The binder covers a surface of helices, strands and loops on an Immunity protein 35 domain-containing protein from Streptomyces.

Target sequence: MLTKEVAFSQAEQFLAEKSKEWGEEGALRLDKENSFSDGDTLIALYNTIAYLDHGDEKQRLGGNMPIGVDMRTGTCRLLSFEEVLEYMNKGLIQ

Starting minibinder, 64 residues: GEIELFKKLTEVAKELAKKISEPEIFDVSVIVKDDDGNEVEVTRTLLVEKNEDEGHFRYKILDQ

Predicted structure:
Amino acid sequence: MLTKEVAFSQAEQFLAEKSKEWGEEGALRLDKENSFSDGDTLIALYNTIAYLDHGDEKQRLGGNMPIGVDMRTGTCRLLSFEEVLEYMNKGLIQ
Amino acid sequence: GEIELFKKLTEVAKELAKKISEPEIFDVSVIVKDDDGNEVEVTRTLLVEKNEDEGHFRYKILDQ
């Protein structure tokens, strides 16, 4: 079972790789303060640094599905939109 | 509310992302209910992007 710190490190690596694929290298970071655990899964949120650190609402991403980290294996994936909606209905994602 | 707006904008952006091959700007209008249950039209300007390798997409709201 991974620690929360190691799981966030896995999410950071996953986000870095996805950012390169998306043409957004260096533009995104985890939103650890609003991230949470659901059972054995860490739900790691992310958005642009411009939005998270500087309040630039025009740079806020929509459709940016969170990273789910399986705490047992360290495997990362993007959540589905349906999964995100369930968390929003529970008040866990804004 | 905000969740309804976000859901509807994301659903529209998802469909728009299927139709584009490069980032593109769209004016999008959706109908949402306010706190009193009244239907109101909300219009937003979206920059929509598609990730062709995984079928994922993303958008930014340029006028909020």

Nobody has measured binding here, so all structures and outcomes are computed predictions. Each candidate makes one or more swaps in the parent, the best binder so far.

## Candidate 1

Does lysine in place of Arg58 reduce binding to the target?

Result: No, predicted binding holds, and the parent stays. On the binder's third strand, lysine keeps the salt bridge to target Glu24 and trades contact with target Trp22 for Leu61, apparently an even exchange.

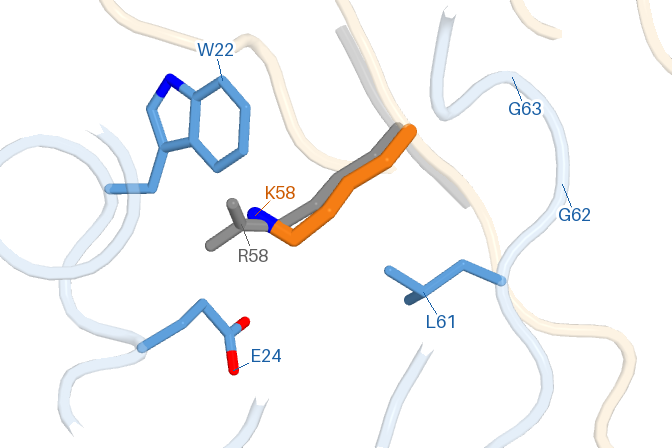
Lysine (orange) in place of Arg58 (gray), with target Trp22, Glu24 and Leu61 (blue). Each close-up shows one of several predicted models, with close polar atoms joined by dashes; the text counts only contacts that most of the models share.

## Candidate 2

Could phenylalanine in place of both Lys7 and Leu62 give the binder a tighter hold?

Result: No, the predicted hold is far looser. In the parent, Lys7 on the first helix rests against target Leu85, while loop residue Leu62 grazes target Lys58. The candidate cannot be placed reliably, and neither swap can be blamed alone.

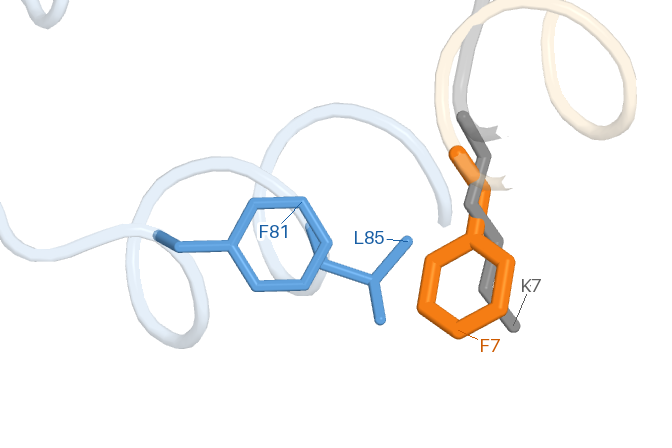
Phenylalanine in place of Lys7, with target Phe81 and Leu85.

## Candidate 3

Do phenylalanine in place of Glu54 and leucine in place of Lys60 reduce affinity?

Result: Yes, predicted affinity falls sharply. Binder loop residue Glu54 has no lasting contact, but strand residue Lys60 hydrogen-bonds to target Gln59 and lies against target Leu61. Leucine's side chain cannot form that bond, which may help explain why no clear binding position emerges.

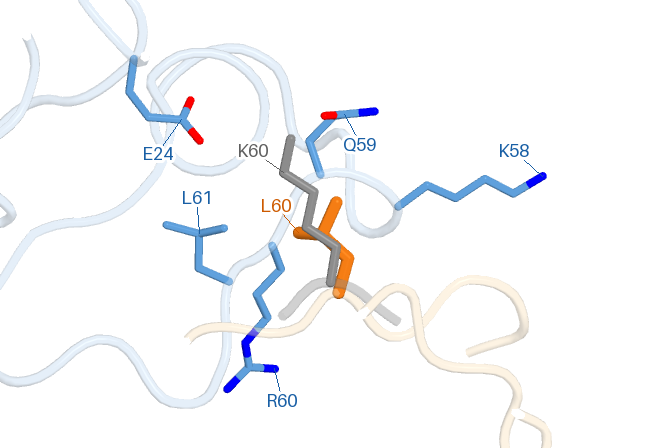
Leucine in place of Lys60, with target Gln59 and Leu61.

## Candidate 4

With glutamine in place of Tyr59, does the candidate bind less or more avidly than the parent?

Result: Far less avidly, as modelled. Binder Tyr59, on the third strand, forms a backbone-to-backbone hydrogen bond with target Gly62 and covers target Gly62 and Gly63. Glutamine offers the same backbone yet leaves the docking uncertain, suggesting that the ring matters against these glycines.

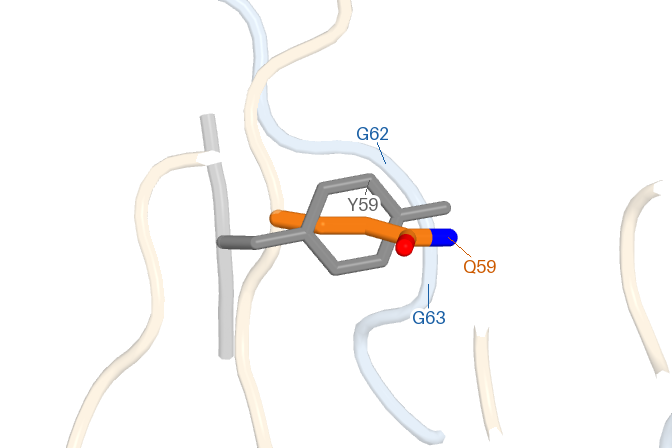
Glutamine in place of Tyr59, with target Gly62 and Gly63.

## Candidate 5

Which binds more strongly, the parent or a candidate with leucine in place of Ile3 and lysine in place of Glu54?

Result: The parent is predicted to be stronger. Both side chains at binder position 3 graze target Met88, and leucine also brushes target Gln94. Binder position 54 still lacks a steady partner, while binder Arg58 gains contact with target Asn64. These changes do not explain the loss.

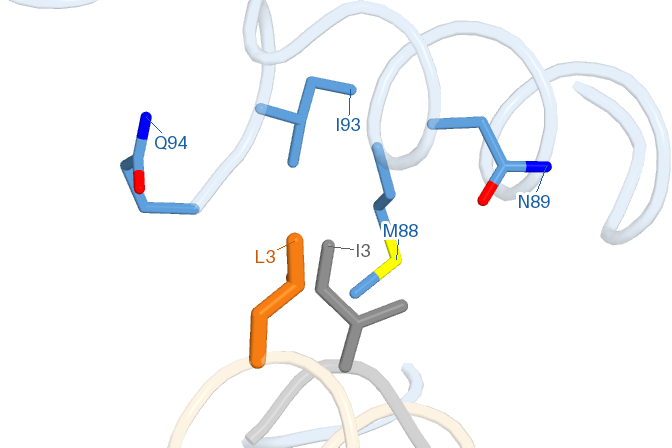
Leucine in place of Ile3, with target Met88 and Gln94.

## Candidate 6

Do aspartate in place of Glu49 and glutamate in place of Arg58 reduce binding?

Result: Yes, they greatly reduce predicted binding. Target Glu24 sits near Glu49 on the parent's second strand and pairs with its Arg58. With acids at both binder positions, no dependable complex emerges, plausibly through charge repulsion.

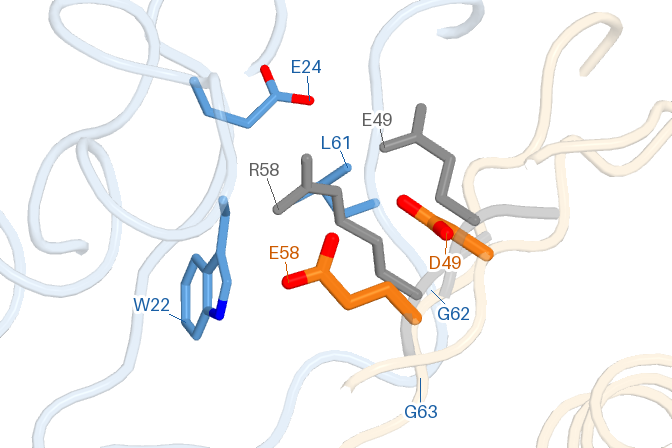
Glutamate in place of Arg58 and aspartate in place of Glu49, with target Trp22 and Glu24.

## Candidate 7

Could phenylalanine in place of Arg58 give the binder a tighter hold?

Result: Yes, a far tighter predicted hold, and this becomes the parent. The salt bridge to target Glu24 goes, but the ring keeps target Trp22 and adds Tyr46, Leu61, Gly63 and Asn64. Filling this partly aromatic pocket seems worth more than the charge pair.

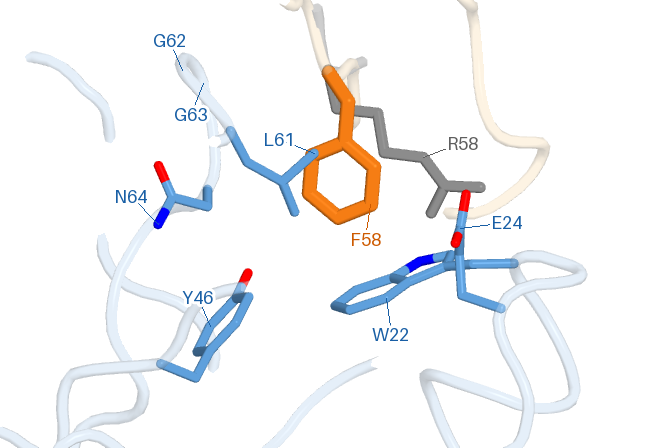
Phenylalanine in place of Arg58, with target Trp22, Tyr46, Leu61 and Asn64.

## Candidate 8

Do tryptophan in place of His56 and threonine in place of Tyr59 reduce affinity?

Result: Yes, computed affinity drops steeply. In this parent, loop residue His56 touches target Trp22, and Tyr59 covers the target's glycine pair. The candidate has no trustworthy placement. Losing tyrosine again is a likely cause, though the bulky tryptophan may contribute.

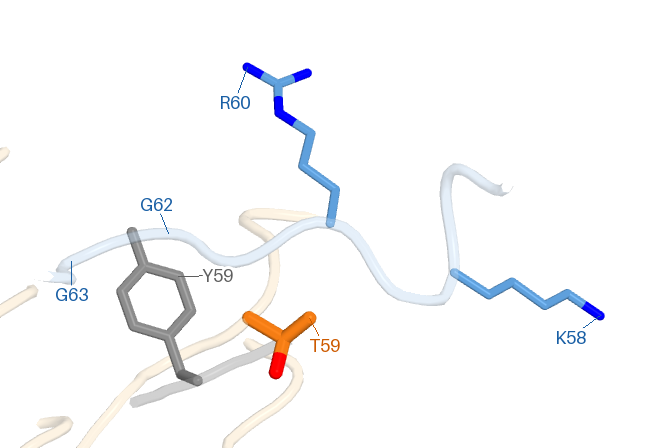
Threonine in place of Tyr59, with target Gly62 and Gly63.

## Candidate 9

With isoleucine in place of Glu11 and aspartate in place of Glu52, is binding less or more avid?

Result: Far more avid in the prediction, and both swaps carry forward. Binder helix position 11 still meets target Phe81, now with a nonpolar side chain that probably suits the ring better. Binder Asp52 newly grazes target Trp22, and binder Glu2 gains a salt bridge to target Arg60. Binder Asp53 leaves both an attraction to target Lys18 and a repulsion from target Glu21. Neither swap earns sole credit.

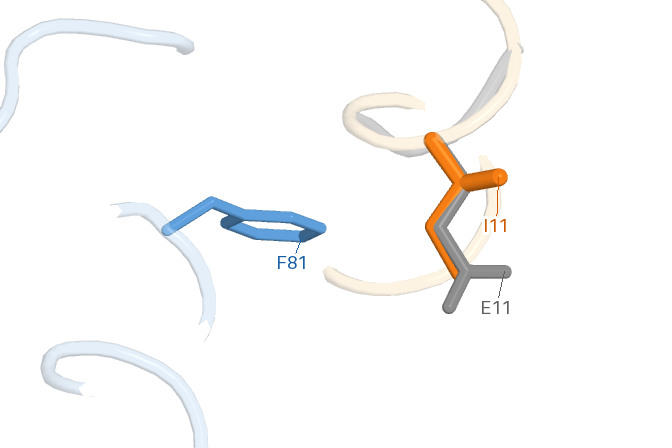
Isoleucine in place of Glu11, with target Phe81.

## Candidate 10

Which binds more strongly, the parent or a candidate with leucine in place of Asp52?

Result: The parent, as computed. This binder loop position loses its light touch on target Trp22, and binder Asp53 again approaches the like-charged target Glu21. Either change might account for the decline.

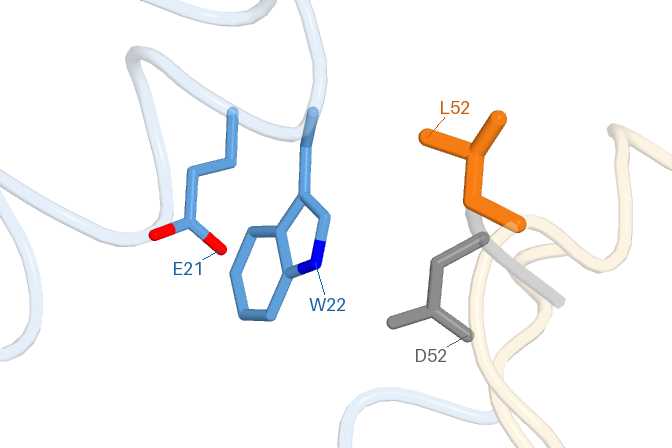
Leucine in place of Asp52, with target Glu21 and Trp22.

## Candidate 11

Does isoleucine in place of Phe58 reduce binding?

Result: Yes, modelled binding is much weaker. The parent's ring reaches target Trp22, Leu28, Tyr46, Leu61 and Asn64, of which isoleucine retains only Trp22. The pocket seems to need size and shape as well as nonpolar character.

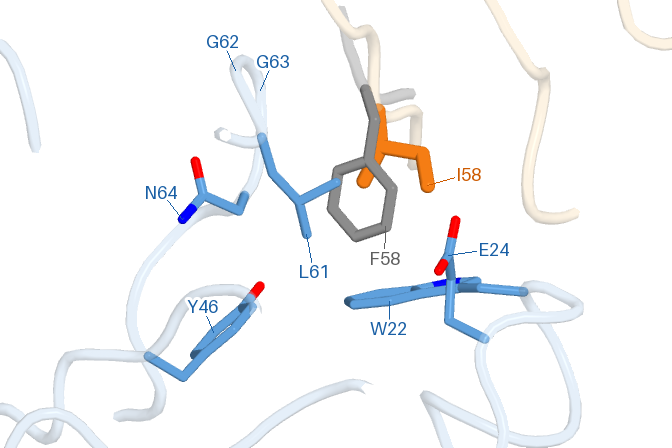
Isoleucine in place of Phe58, with target Trp22, Tyr46, Leu61 and Asn64.

## Candidate 12

Could methionine in place of Ile11 tighten the hold?

Result: No, the predicted hold stays similar, and isoleucine remains. Methionine keeps contact with target Phe81 and extends to target Leu85, suggesting that either nonpolar side chain serves.

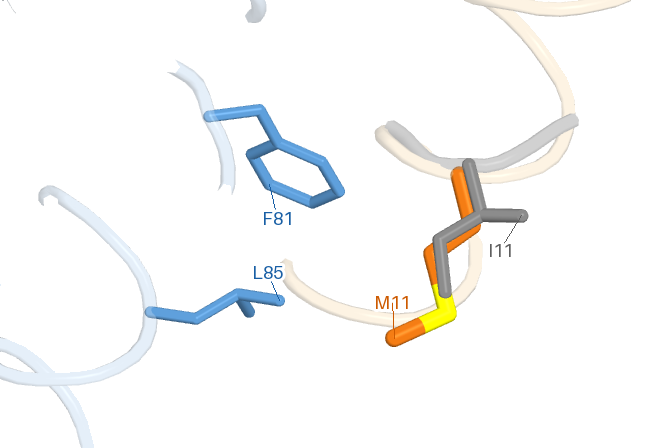
Methionine in place of Ile11, with target Phe81 and Leu85.

## Candidate 13

Do serine in place of Phe58 and glutamine in place of Lys60 reduce affinity?

Result: Yes, expected affinity is far lower. The swaps remove both the pocket-filling ring and the lysine that bonds to target Gln59, and no convincing complex emerges. Serine is probably too small, though its effect is not isolated.

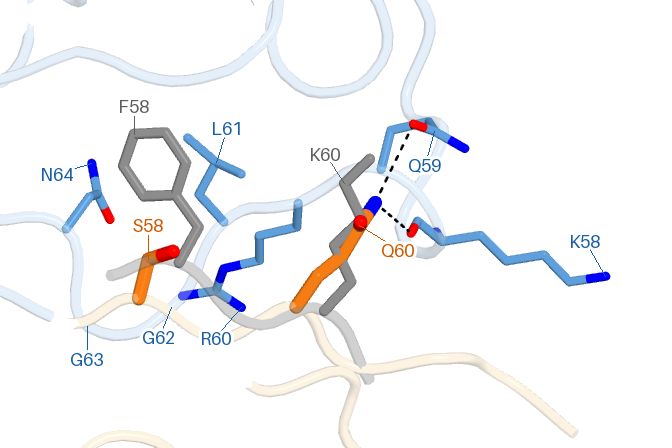
Serine in place of Phe58 and glutamine in place of Lys60, with target Gln59, Leu61 and Asn64.

## Candidate 14

With leucine in place of Lys7 and isoleucine in place of Asn51, is binding less or more avid?

Result: About equally avid by prediction, so the parent stays. Binder Lys7 touches target Leu85 and Met88 and hydrogen-bonds to target Asn89, whereas leucine meets target Phe81 and Leu85, perhaps compensating. Binder loop position 51 rests on target Trp22 either way.

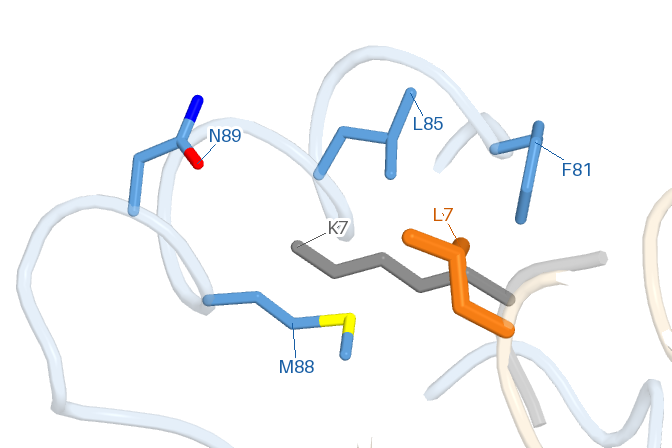
Leucine in place of Lys7, with target Phe81, Leu85, Met88 and Asn89.

## Candidate 15

Which binds more strongly, the parent or a candidate with valine in place of Ile11 and phenylalanine in place of His56?

Result: The parent has the stronger predicted binding. The new side chains keep their respective target partners, Phe81 and Leu78, but binder Glu2 loses its salt bridge to target Arg60. That loss or valine's shorter reach may contribute.

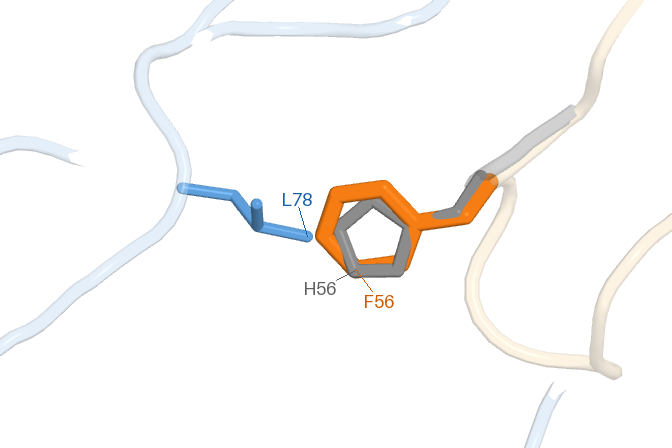
Phenylalanine in place of His56, with target Leu78.

## Candidate 16

Do arginine in place of Phe6 and lysine in place of Asn51 reduce binding?

Result: No, they increase predicted binding, and both join the parent. Binder Lys51 stays against target Trp22, adds a hydrogen bond to its backbone and forms a salt bridge with target Glu24. Binder Asp52 also bonds to that tryptophan. On the helix, binder Arg6 keeps contact with target Arg60 despite their like charges, while binder Glu2 loses its bridge there. The loop's gains plausibly outweigh these costs.

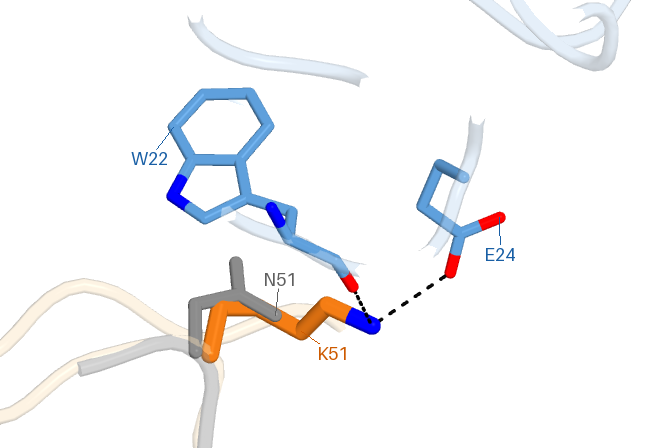
Lysine in place of Asn51, with target Trp22 and Glu24.

## Candidate 17

Could glutamine in place of Thr10 tighten the hold?

Result: No, the modelled hold is similar, and threonine stays. From the binder's helix, glutamine keeps contact with target Phe81 and hydrogen-bonds to the backbone of target Gly63. The new bond may only repay the cost of shedding water.

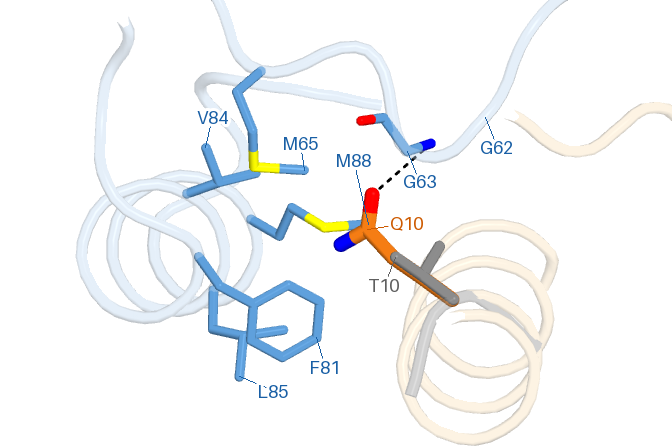
Glutamine in place of Thr10, with target Gly63 and Phe81.

## Candidate 18

Do arginine in place of Lys7 and glutamate in place of Lys51 reduce affinity?

Result: Yes, predicted affinity decreases greatly. Arginine retains target Met88 and Asn89 but loses Leu85. Glutamate holds neither target Trp22 nor Glu24, whose charge probably repels it. Binder Ile11 also shifts from target Phe81 to Leu85, so the damage may be shared.

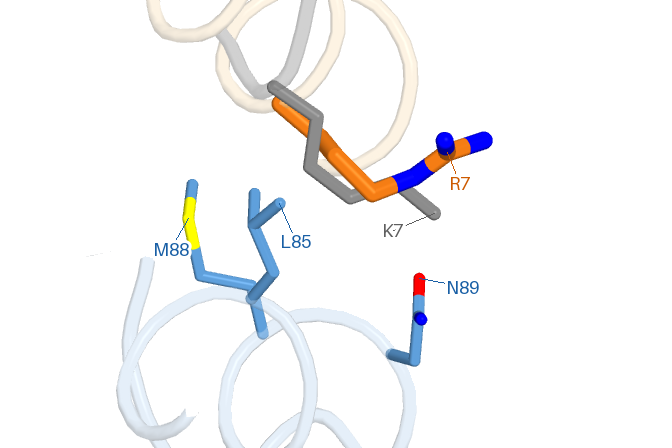
Arginine in place of Lys7, with target Leu85, Met88 and Asn89.

## The overall best

Candidate 16 ranks highest, with a confidently modelled interface and far better predicted binding than the start. It carries Arg6, Ile11, Lys51, Asp52 and Phe58.

Its sequence: GEIELRKKLTIVAKELAKKISEPEIFDVSVIVKDDDGNEVEVTRTLLVEKKDDEGHFFYKILDQ

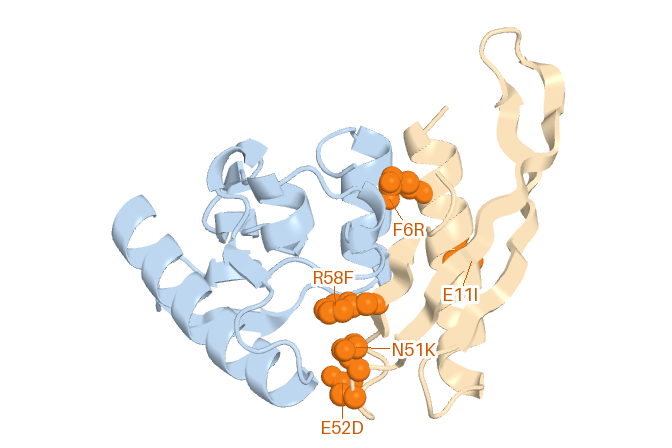
The whole complex, with the target pale blue, the binder pale orange and side chains that differ from the start as orange spheres.

## What the target wants

The predictions favor a binder anchored by its third strand: phenylalanine at 58 for the pocket around target Trp22, Tyr46 and Leu61, and tyrosine at 59 over target Gly62 and Gly63. Paired swaps suggest, less directly, keeping lysine at 60 for target Gln59.

In the binder's loop, they favor lysine at 51 beside target Glu24, and aspartate over leucine at 52. On its helix, isoleucine or methionine at 11 suits target Phe81, while position 10 accepts threonine or glutamine. They disfavor losing either aromatic ring on the strand and, judging from paired swaps, putting an acid at binder position 51 or 58, close to target Glu24.